Scientist: The target is ComG operon protein 5 from Planococcus, possibly just one domain of it: MLSLSMFFIVFGTLLPTFQYTQQAMHLKKEKMVAFETMHEGAKQIASGTVSGQRTVDGTLYRWEFSGDLCVSYENYRGEHETVCLN

The starting design is a 93-residue minibinder: LILIILFIIYIILLKILKKELEDFDRITERIMEESKNENPNGPPGRIERLYRVARKISEELRRELRKLEKLREKIIKIEIILLIISFIPPPHN

In silico complex, binder last:
């Protein structure tokens, strides 16, 4: 009976917290990849390229240089994200 | 007694992870502000500044993400141990 009680505690407290942290880690990874895409775009600007795209893990990261260097992507929740350097 | 200690360690690790996740978001802002202060005269090329800043941000974020992944692995190990203990009946002492 003690083991069953511990099982309910694990499901009741640990599983929702684990799900939250996994979601947060996924968002941070996507943001890190967006800045990596920005770095790659900055390399290409010297060649005269002003826009490009990169797909990582099924997510499309689009960079564009039009005064500011910006990267846009749709996060895994379907929300549009944009990061820029001026 | 042991289970209580494990829960306390788990809660402490979760608080640390949450703090590190918040610190992750601030790295970009810090680097952009530092680059503005570092080059008040303007660098020889704006494109070179953008390249350097983007490289620095990506490197710092990757480093912090590795730290976060290691911390999450420790938390997962504790969760697995807690799950295993819940399957084992107590000894008959």
């Amino acid at each position: 009976m003690l083991s069953l009680s511990m099982f309910f505690i694990v499901f009741g407290t640990l599983l929702p917290t684990f799900q939250y942290t996994q979601q947060a880690m996924h968002l941070k990874k996507e943001k890190m990849v967006a800045f990596e895409t920005m770095h790659e775009g900055a390399k290409q600007i010297a060649s005269g390229t002003v826009s490009g795209q990169r797909t990582v893990d099924g997510t499309l990261y689009r960079w564009e240089f039009s005064g500011d260097l910006c990267v846009s992507y749709e996060n895994y929740r379907g929300e549009h994200e944009t990061v820029c350097l001026n | 007694l042991i289970l209580i200690i494990l829960f306390i360690i788990y809660i402490i690790l979760l608080k640390i992870l949450k703090k590190e996740l918040e610190d992750f978001d601030r790295i970009t802002e810090r680097i952009m502000e530092e680059s503005k202060n570092e080059n008040p005269n303007g660098p020889p090329g704006r494109i070179e500044r953008l390249y350097r800043v983007a490289r620095k941000i990506s490197e710092e974020l990757r480093r912090e993400l590795r730290k976060l992944e290691k911390l999450r692995e420790k938390i997962i190990k504790i969760e697995i141990i807690l799950l295993i203990i819940s399957f084992i009946p107590p000894p008959h002492n």

Where do they meet?

Colleague: Two binder helices lie along a helical stretch of the target, from Met6 to Ala46, and reach target strand residues Phe65 and Leu85. Much of this surface is nonpolar, with charges at the target's Lys28, Glu36 and Asp68. All structures and binding outcomes here are computed, not measured.

Scientist: What happens with Y51L and L65F?

Colleague: They are expected to enhance affinity, and the result becomes the template, the design that further steps build on. In the binder's second helix, Leu51 keeps the target's Ala42 and Lys43 but lets go of His39. Binder position 65 previously reached only the target's Lys29, and now adds Met25, Lys28 and Met32. A ring plausibly suits these methionines and lysine stems, though either substitution could be responsible.

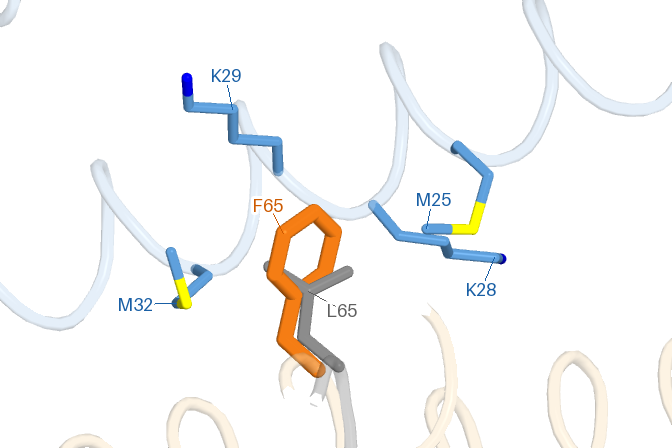
L65F beside target Met25, Lys28, Lys29 and Met32, with the old side chain gray, the new one orange and target residues blue. Dashes in these pictures mark polar contacts in a single prediction; only those that persist from model to model count as bonds in the text.

Scientist: And Y10H, T28P, K70R and I88A?

Colleague: This design is more likely to bind, by the model, so all four carry forward. In the first helix, binder position 10 shifts from target Leu14 to Thr17, while Pro28 rests against target Phe35 as threonine did. Binder positions 70 and 88 make no lasting contact before or after. The contacts offer no clear explanation.

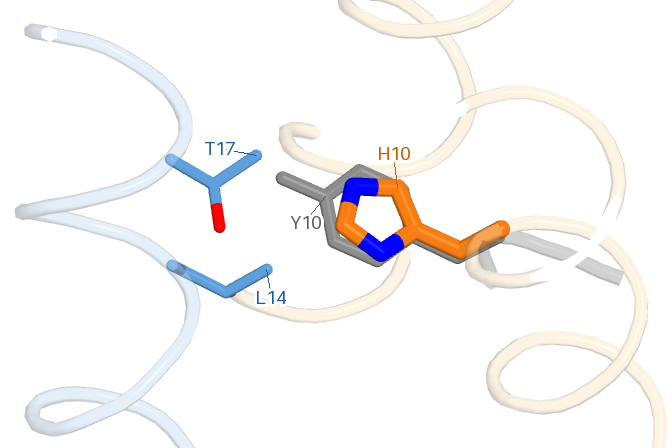
Y10H with target Leu14 and Thr17.

Scientist: What about D25P with S58W?

Colleague: That pair is expected to reduce affinity, so the template stands. The binder's Trp58 adds target Phe35 and His39 to serine's contact with Glu36. But the binder's Asp25 had salt bridges to target Lys28 and Lys31, and proline merely leans on Lys28. Lost charge pairing, a strained helix or crowding by tryptophan could outweigh the added packing.

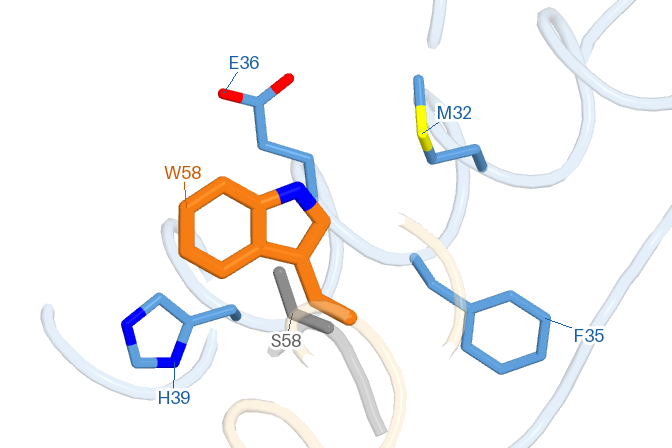
S58W with target Met32, Phe35, Glu36 and His39.

Scientist: How do F24E and F65Q fare?

Colleague: By the model, binding becomes much less likely, and both are dropped. The binder's Glu24 touches target Lys28, as the ring did, without forming a salt bridge. Its Gln65 retains target Lys29 and Met32 but loses Met25 and Lys28. Polar groups probably cover this patch less well than aromatic rings.

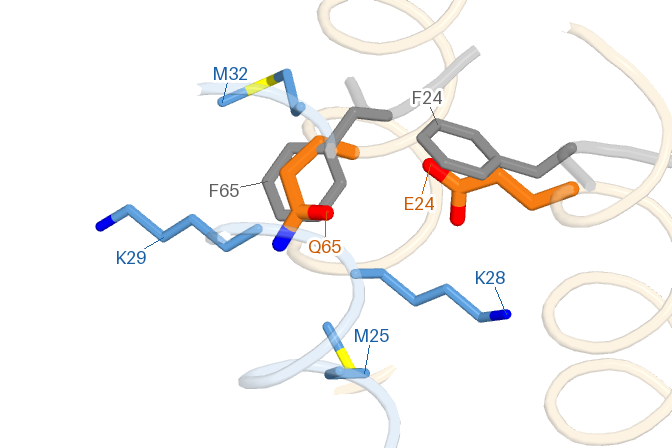
F65Q and F24E with target Met25, Lys28, Lys29 and Met32.

Scientist: What do L17F and L50I do?

Colleague: Together they are expected to enhance affinity, giving a new template. Binder position 17 goes from touching only target Thr21 to covering Tyr20, Ala24 and Met25 too. The binder's Ile50 adds target Leu69 to Phe65 and Leu85. Both seem to fill nonpolar space better, but their shares can't be separated.

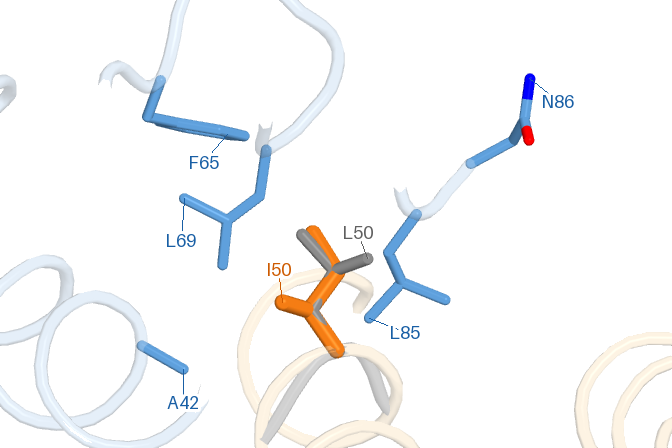
L50I with target Ala42, Phe65, Leu69, Leu85 and Asn86.

Scientist: And R49K with R72N?

Colleague: Predicted affinity is about unchanged, and the template stays. The binder's Lys49 loses arginine's hydrogen bond to the backbone of target Asn86. Its Asn72 gives up packing against target Thr21 and Gln22, yet still hydrogen-bonds to Gln22 and touches Met25. Neither arginine appears essential.

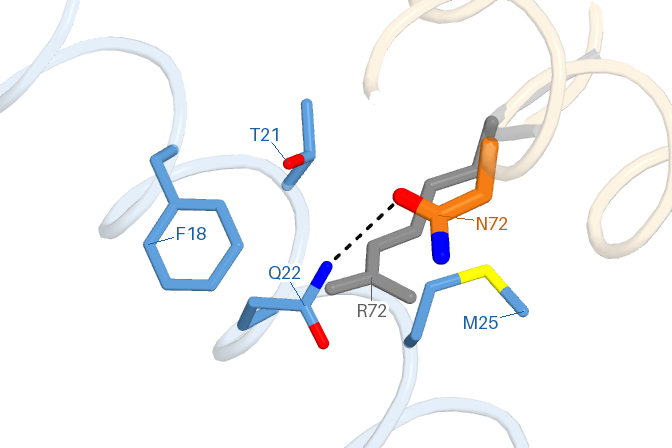
R72N with target Phe18, Thr21, Gln22 and Met25.

Scientist: What comes of F17I, R49L, A54W and S58K?

Colleague: The design is far less likely to bind, by the model, and is set aside. No reliable arrangement of the complex emerges, so the new contacts are unknown. In the template, binder Ala54 sits against target Met38 and His39, where tryptophan may not fit. The step also removes the binder's ring at 17, its hydrogen-bonding arginine at 49 and its small serine facing target Glu36, so the cause is uncertain.

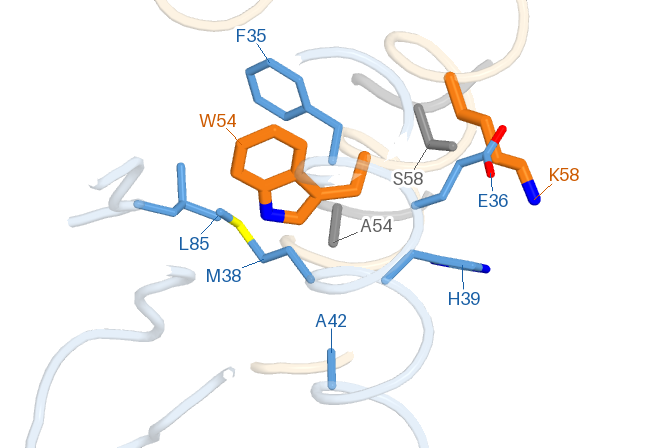
A54W and S58K with target Phe35, Glu36, Met38, His39, Ala42 and Leu85.

Scientist: How about F17M, F24W, A54M and L61Y?

Colleague: These are expected to reduce affinity sharply, and none is kept. The binder's Met17 holds only target Met25, its Trp24 loses target Lys31, and its Tyr61 keeps leucine's partners, target Met32 and Phe35. Binder Met54 gains target Phe35 and Leu85, but nearby Ile50 loses target Phe65 and Leu69. Extra bulk at 54 may wedge the helix away, which would also fit the tryptophan result.

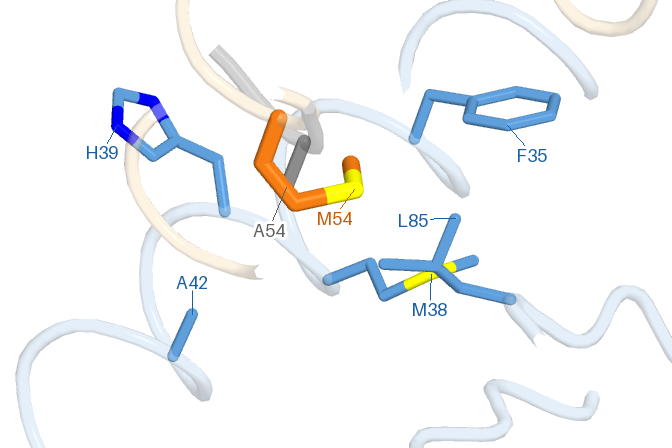
A54M with target Phe35, Met38, His39, Ala42 and Leu85.

Scientist: What about L14M and V53T?

Colleague: Binding is about equally likely, by the model, so neither is adopted. The binder's Met14 extends from target Thr17 to Tyr20 and Thr21. Its Thr53 touches target Leu85 as valine did, while its Ile50 slips off that residue. Gains and losses may cancel.

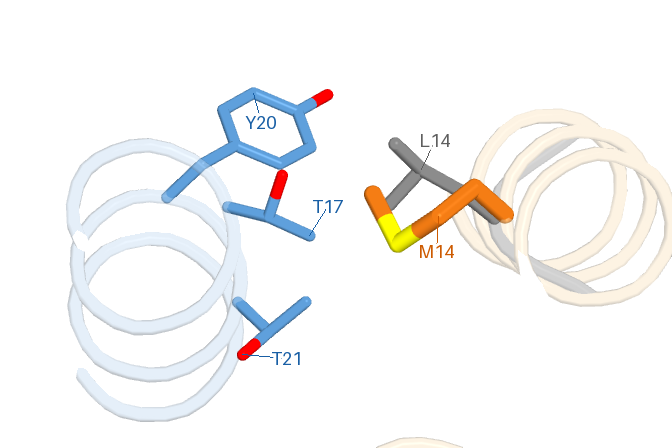
L14M with target Thr17, Tyr20 and Thr21.

Scientist: And S58A with R72N?

Colleague: The template holds, with little change expected in affinity. Binder Ala58 meets target Glu36 just as serine did, suggesting the hydroxyl is dispensable. Binder Asn72 again loses some packing but preserves the hydrogen bond to target Gln22.

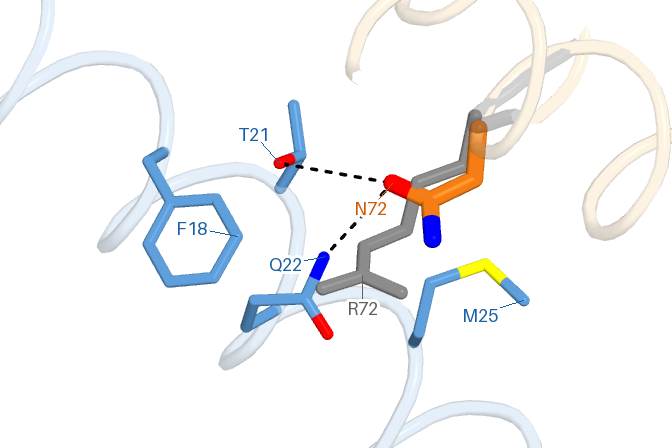
R72N with target Phe18, Thr21, Gln22 and Met25.

Scientist: What happens with F7L and P90L?

Colleague: They leave predicted affinity roughly level and aren't carried forward. The binder's Leu7 loses the ring's contact with target Thr13. Its loop residue Pro90 only grazed target Met1, and leucine finds no stable partner. Both positions look peripheral.

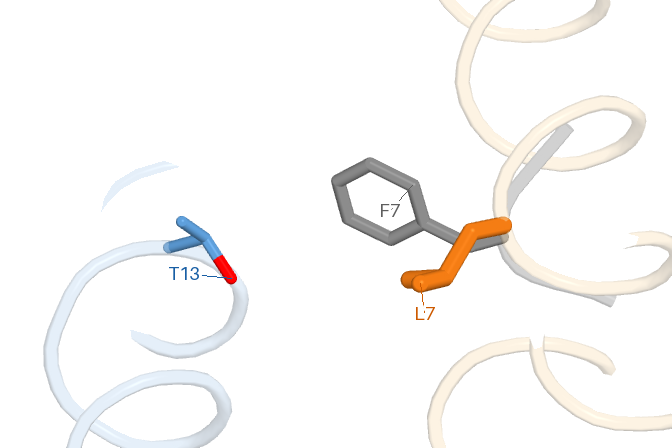
F7L with target Thr13.

Scientist: How do I9K, I47E, S86M and P91K fare?

Colleague: By the model, this design is more likely to bind, and it becomes the template. Binder Ser86 hardly reached the target, whereas methionine settles against target Met6, Ile9 and Val10. Binder Glu47 touches target Ile45 as isoleucine did, and positions 9 and 91 still lack a regular partner. A flexible nonpolar chain on a greasy patch is a plausible explanation, though this step doesn't isolate it.

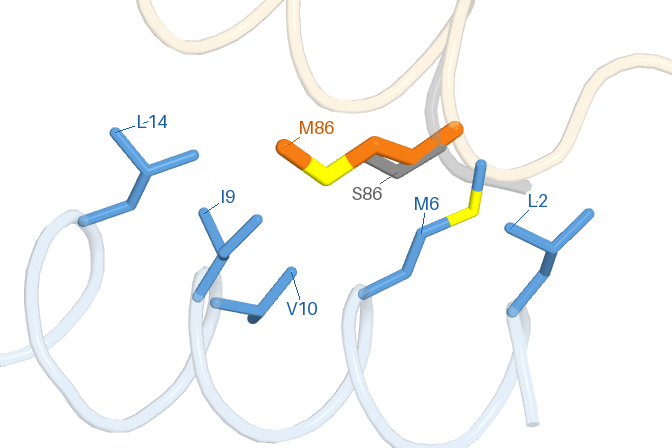
S86M with target Leu2, Met6, Ile9, Val10 and Leu14.

Scientist: And L21Y, I50V, R55D and F65Q?

Colleague: Expected affinity is greatly reduced, so the template remains. Binder Tyr21 keeps target Ala24 and Lys28, and binder Asp55 keeps target His39. The shorter Val50, however, loses target Phe65 and Leu85, retaining only Leu69, while binder Gln65 again loses target Met25 and Lys28. Thinner packing at both sites is a likely cause.

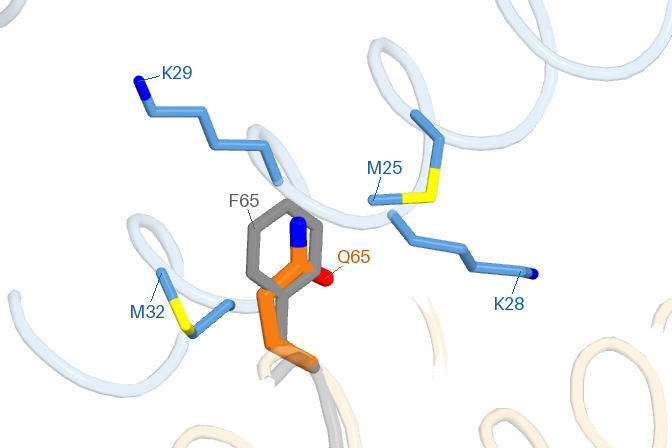
F65Q with target Met25, Lys28, Lys29 and Met32.

Scientist: What do L61N and E79D do?

Colleague: They make binding less likely, by the model, and are discarded. Binder Asn61 keeps target Met32 but loses Phe35, and the binder's Phe24 also loses some packing. Binder Asp79 touches target Leu14, which glutamate only brushed. A polar amide is probably a poor match for the methionine and phenylalanine facing position 61.

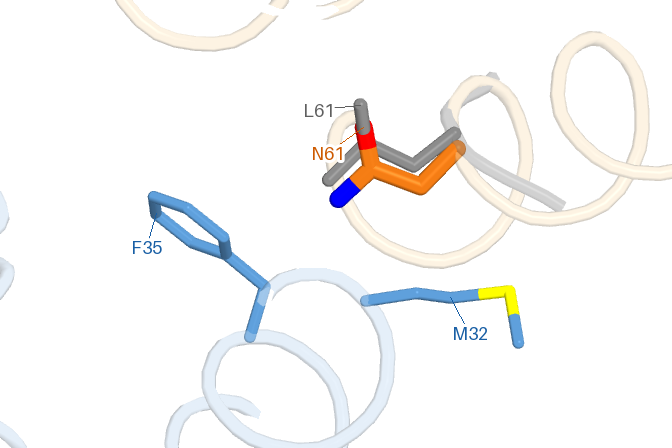
L61N with target Met32 and Phe35.

Scientist: What about F24Y, R55A, I57R and E79D?

Colleague: The set is expected to reduce affinity, and the template is retained. Binder Tyr24 gains a hydrogen bond to the backbone of target Lys28 but loses Lys31 and Met32. Binder Ala55 still meets target His39, and Asp79 now rests on target Leu14 and Phe18. Binder Arg57 stays against target Phe35, bringing charge where isoleucine was nonpolar. That charge or the lost packing may be the cost.

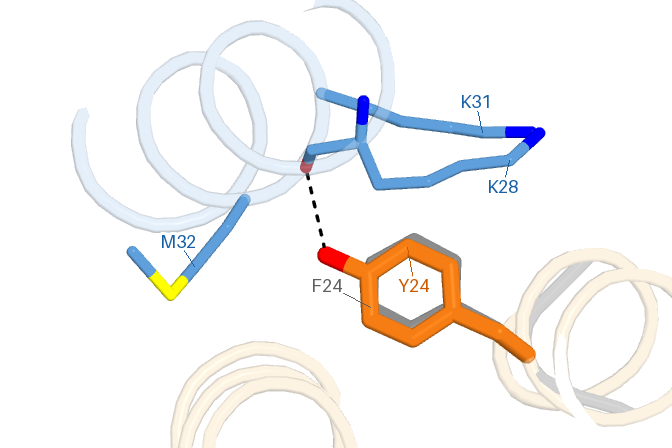
F24Y with target Lys28, Lys31 and Met32.

Scientist: And I76Q with P90L?

Colleague: Binding is neither clearly more nor less likely, by the model, so the template stays. Binder Gln76 lies against target Phe18 as isoleucine did, and position 90 still has no lasting contact. This spot seems to tolerate a polar side chain.

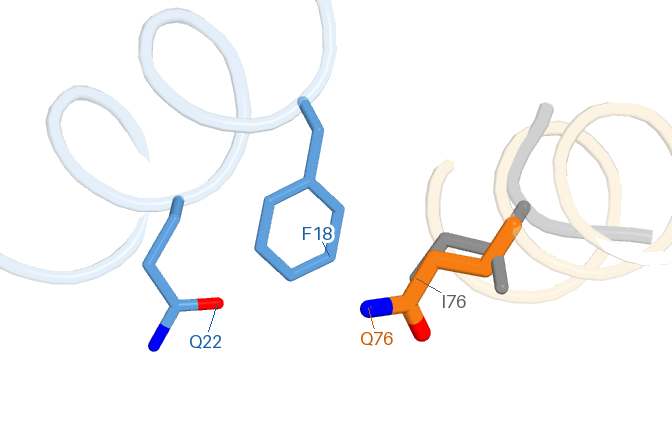
I76Q with target Phe18 and Gln22.

Scientist: How do M32I and E73K fare?

Colleague: Affinity is expected to stay much the same, and they aren't adopted. Binder Ile32 takes over methionine's contact with target Leu85, so either nonpolar chain seems adequate. Binder position 73 has no stable target contact with either charge.

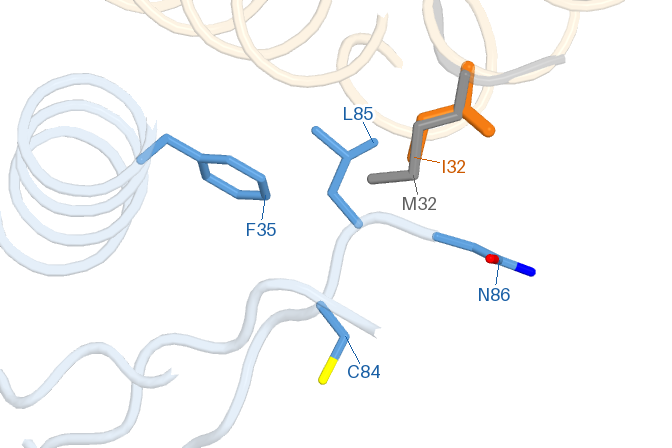
M32I with target Phe35, Cys84, Leu85 and Asn86.

Scientist: Which design is best overall?

Colleague: The template from the step that included S86M. By the model, it is far more likely to bind than the starting design, and its predicted interface is confident. Its sequence is: LILIILFIKHIILLKIFKKELEDFDRIPERIMEESKNENPNGPPGREERILRVARKISEELRREFRKLERLREKIIKIEIILLIIMFAPPKHN

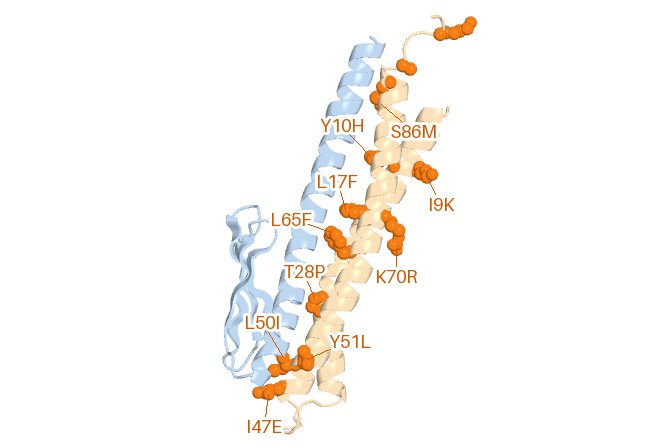
The whole final complex, with the target pale blue, the binder pale orange and side chains that differ from the start as orange spheres.

Scientist: So what does this target want from a binder?

Colleague: The predictions favor broad nonpolar coverage, though these substitutions all came in groups, so each preference is an inference. Phenylalanines at binder positions 17, 24 and 65 cover the target from Tyr20 to Met32. Binder Ile57 and Leu61 meet target Phe35, Ile50 fits against the target's strands, and Met86 covers target Met6, Ile9 and Val10.

Around that packing, the favored design keeps salt bridges from binder Asp25 to target Lys28 and Lys31, binder Arg46 to target Asp68, and binder Arg62 to target Glu36. Binder position 72 can be arginine or asparagine, both hydrogen-bonding to target Gln22.

The predictions favor small residues at binder positions 54 and 58. They argue against proline at 25, shortening Ile50, replacing the three phenylalanines, or putting polar side chains at 57, 61 and 65.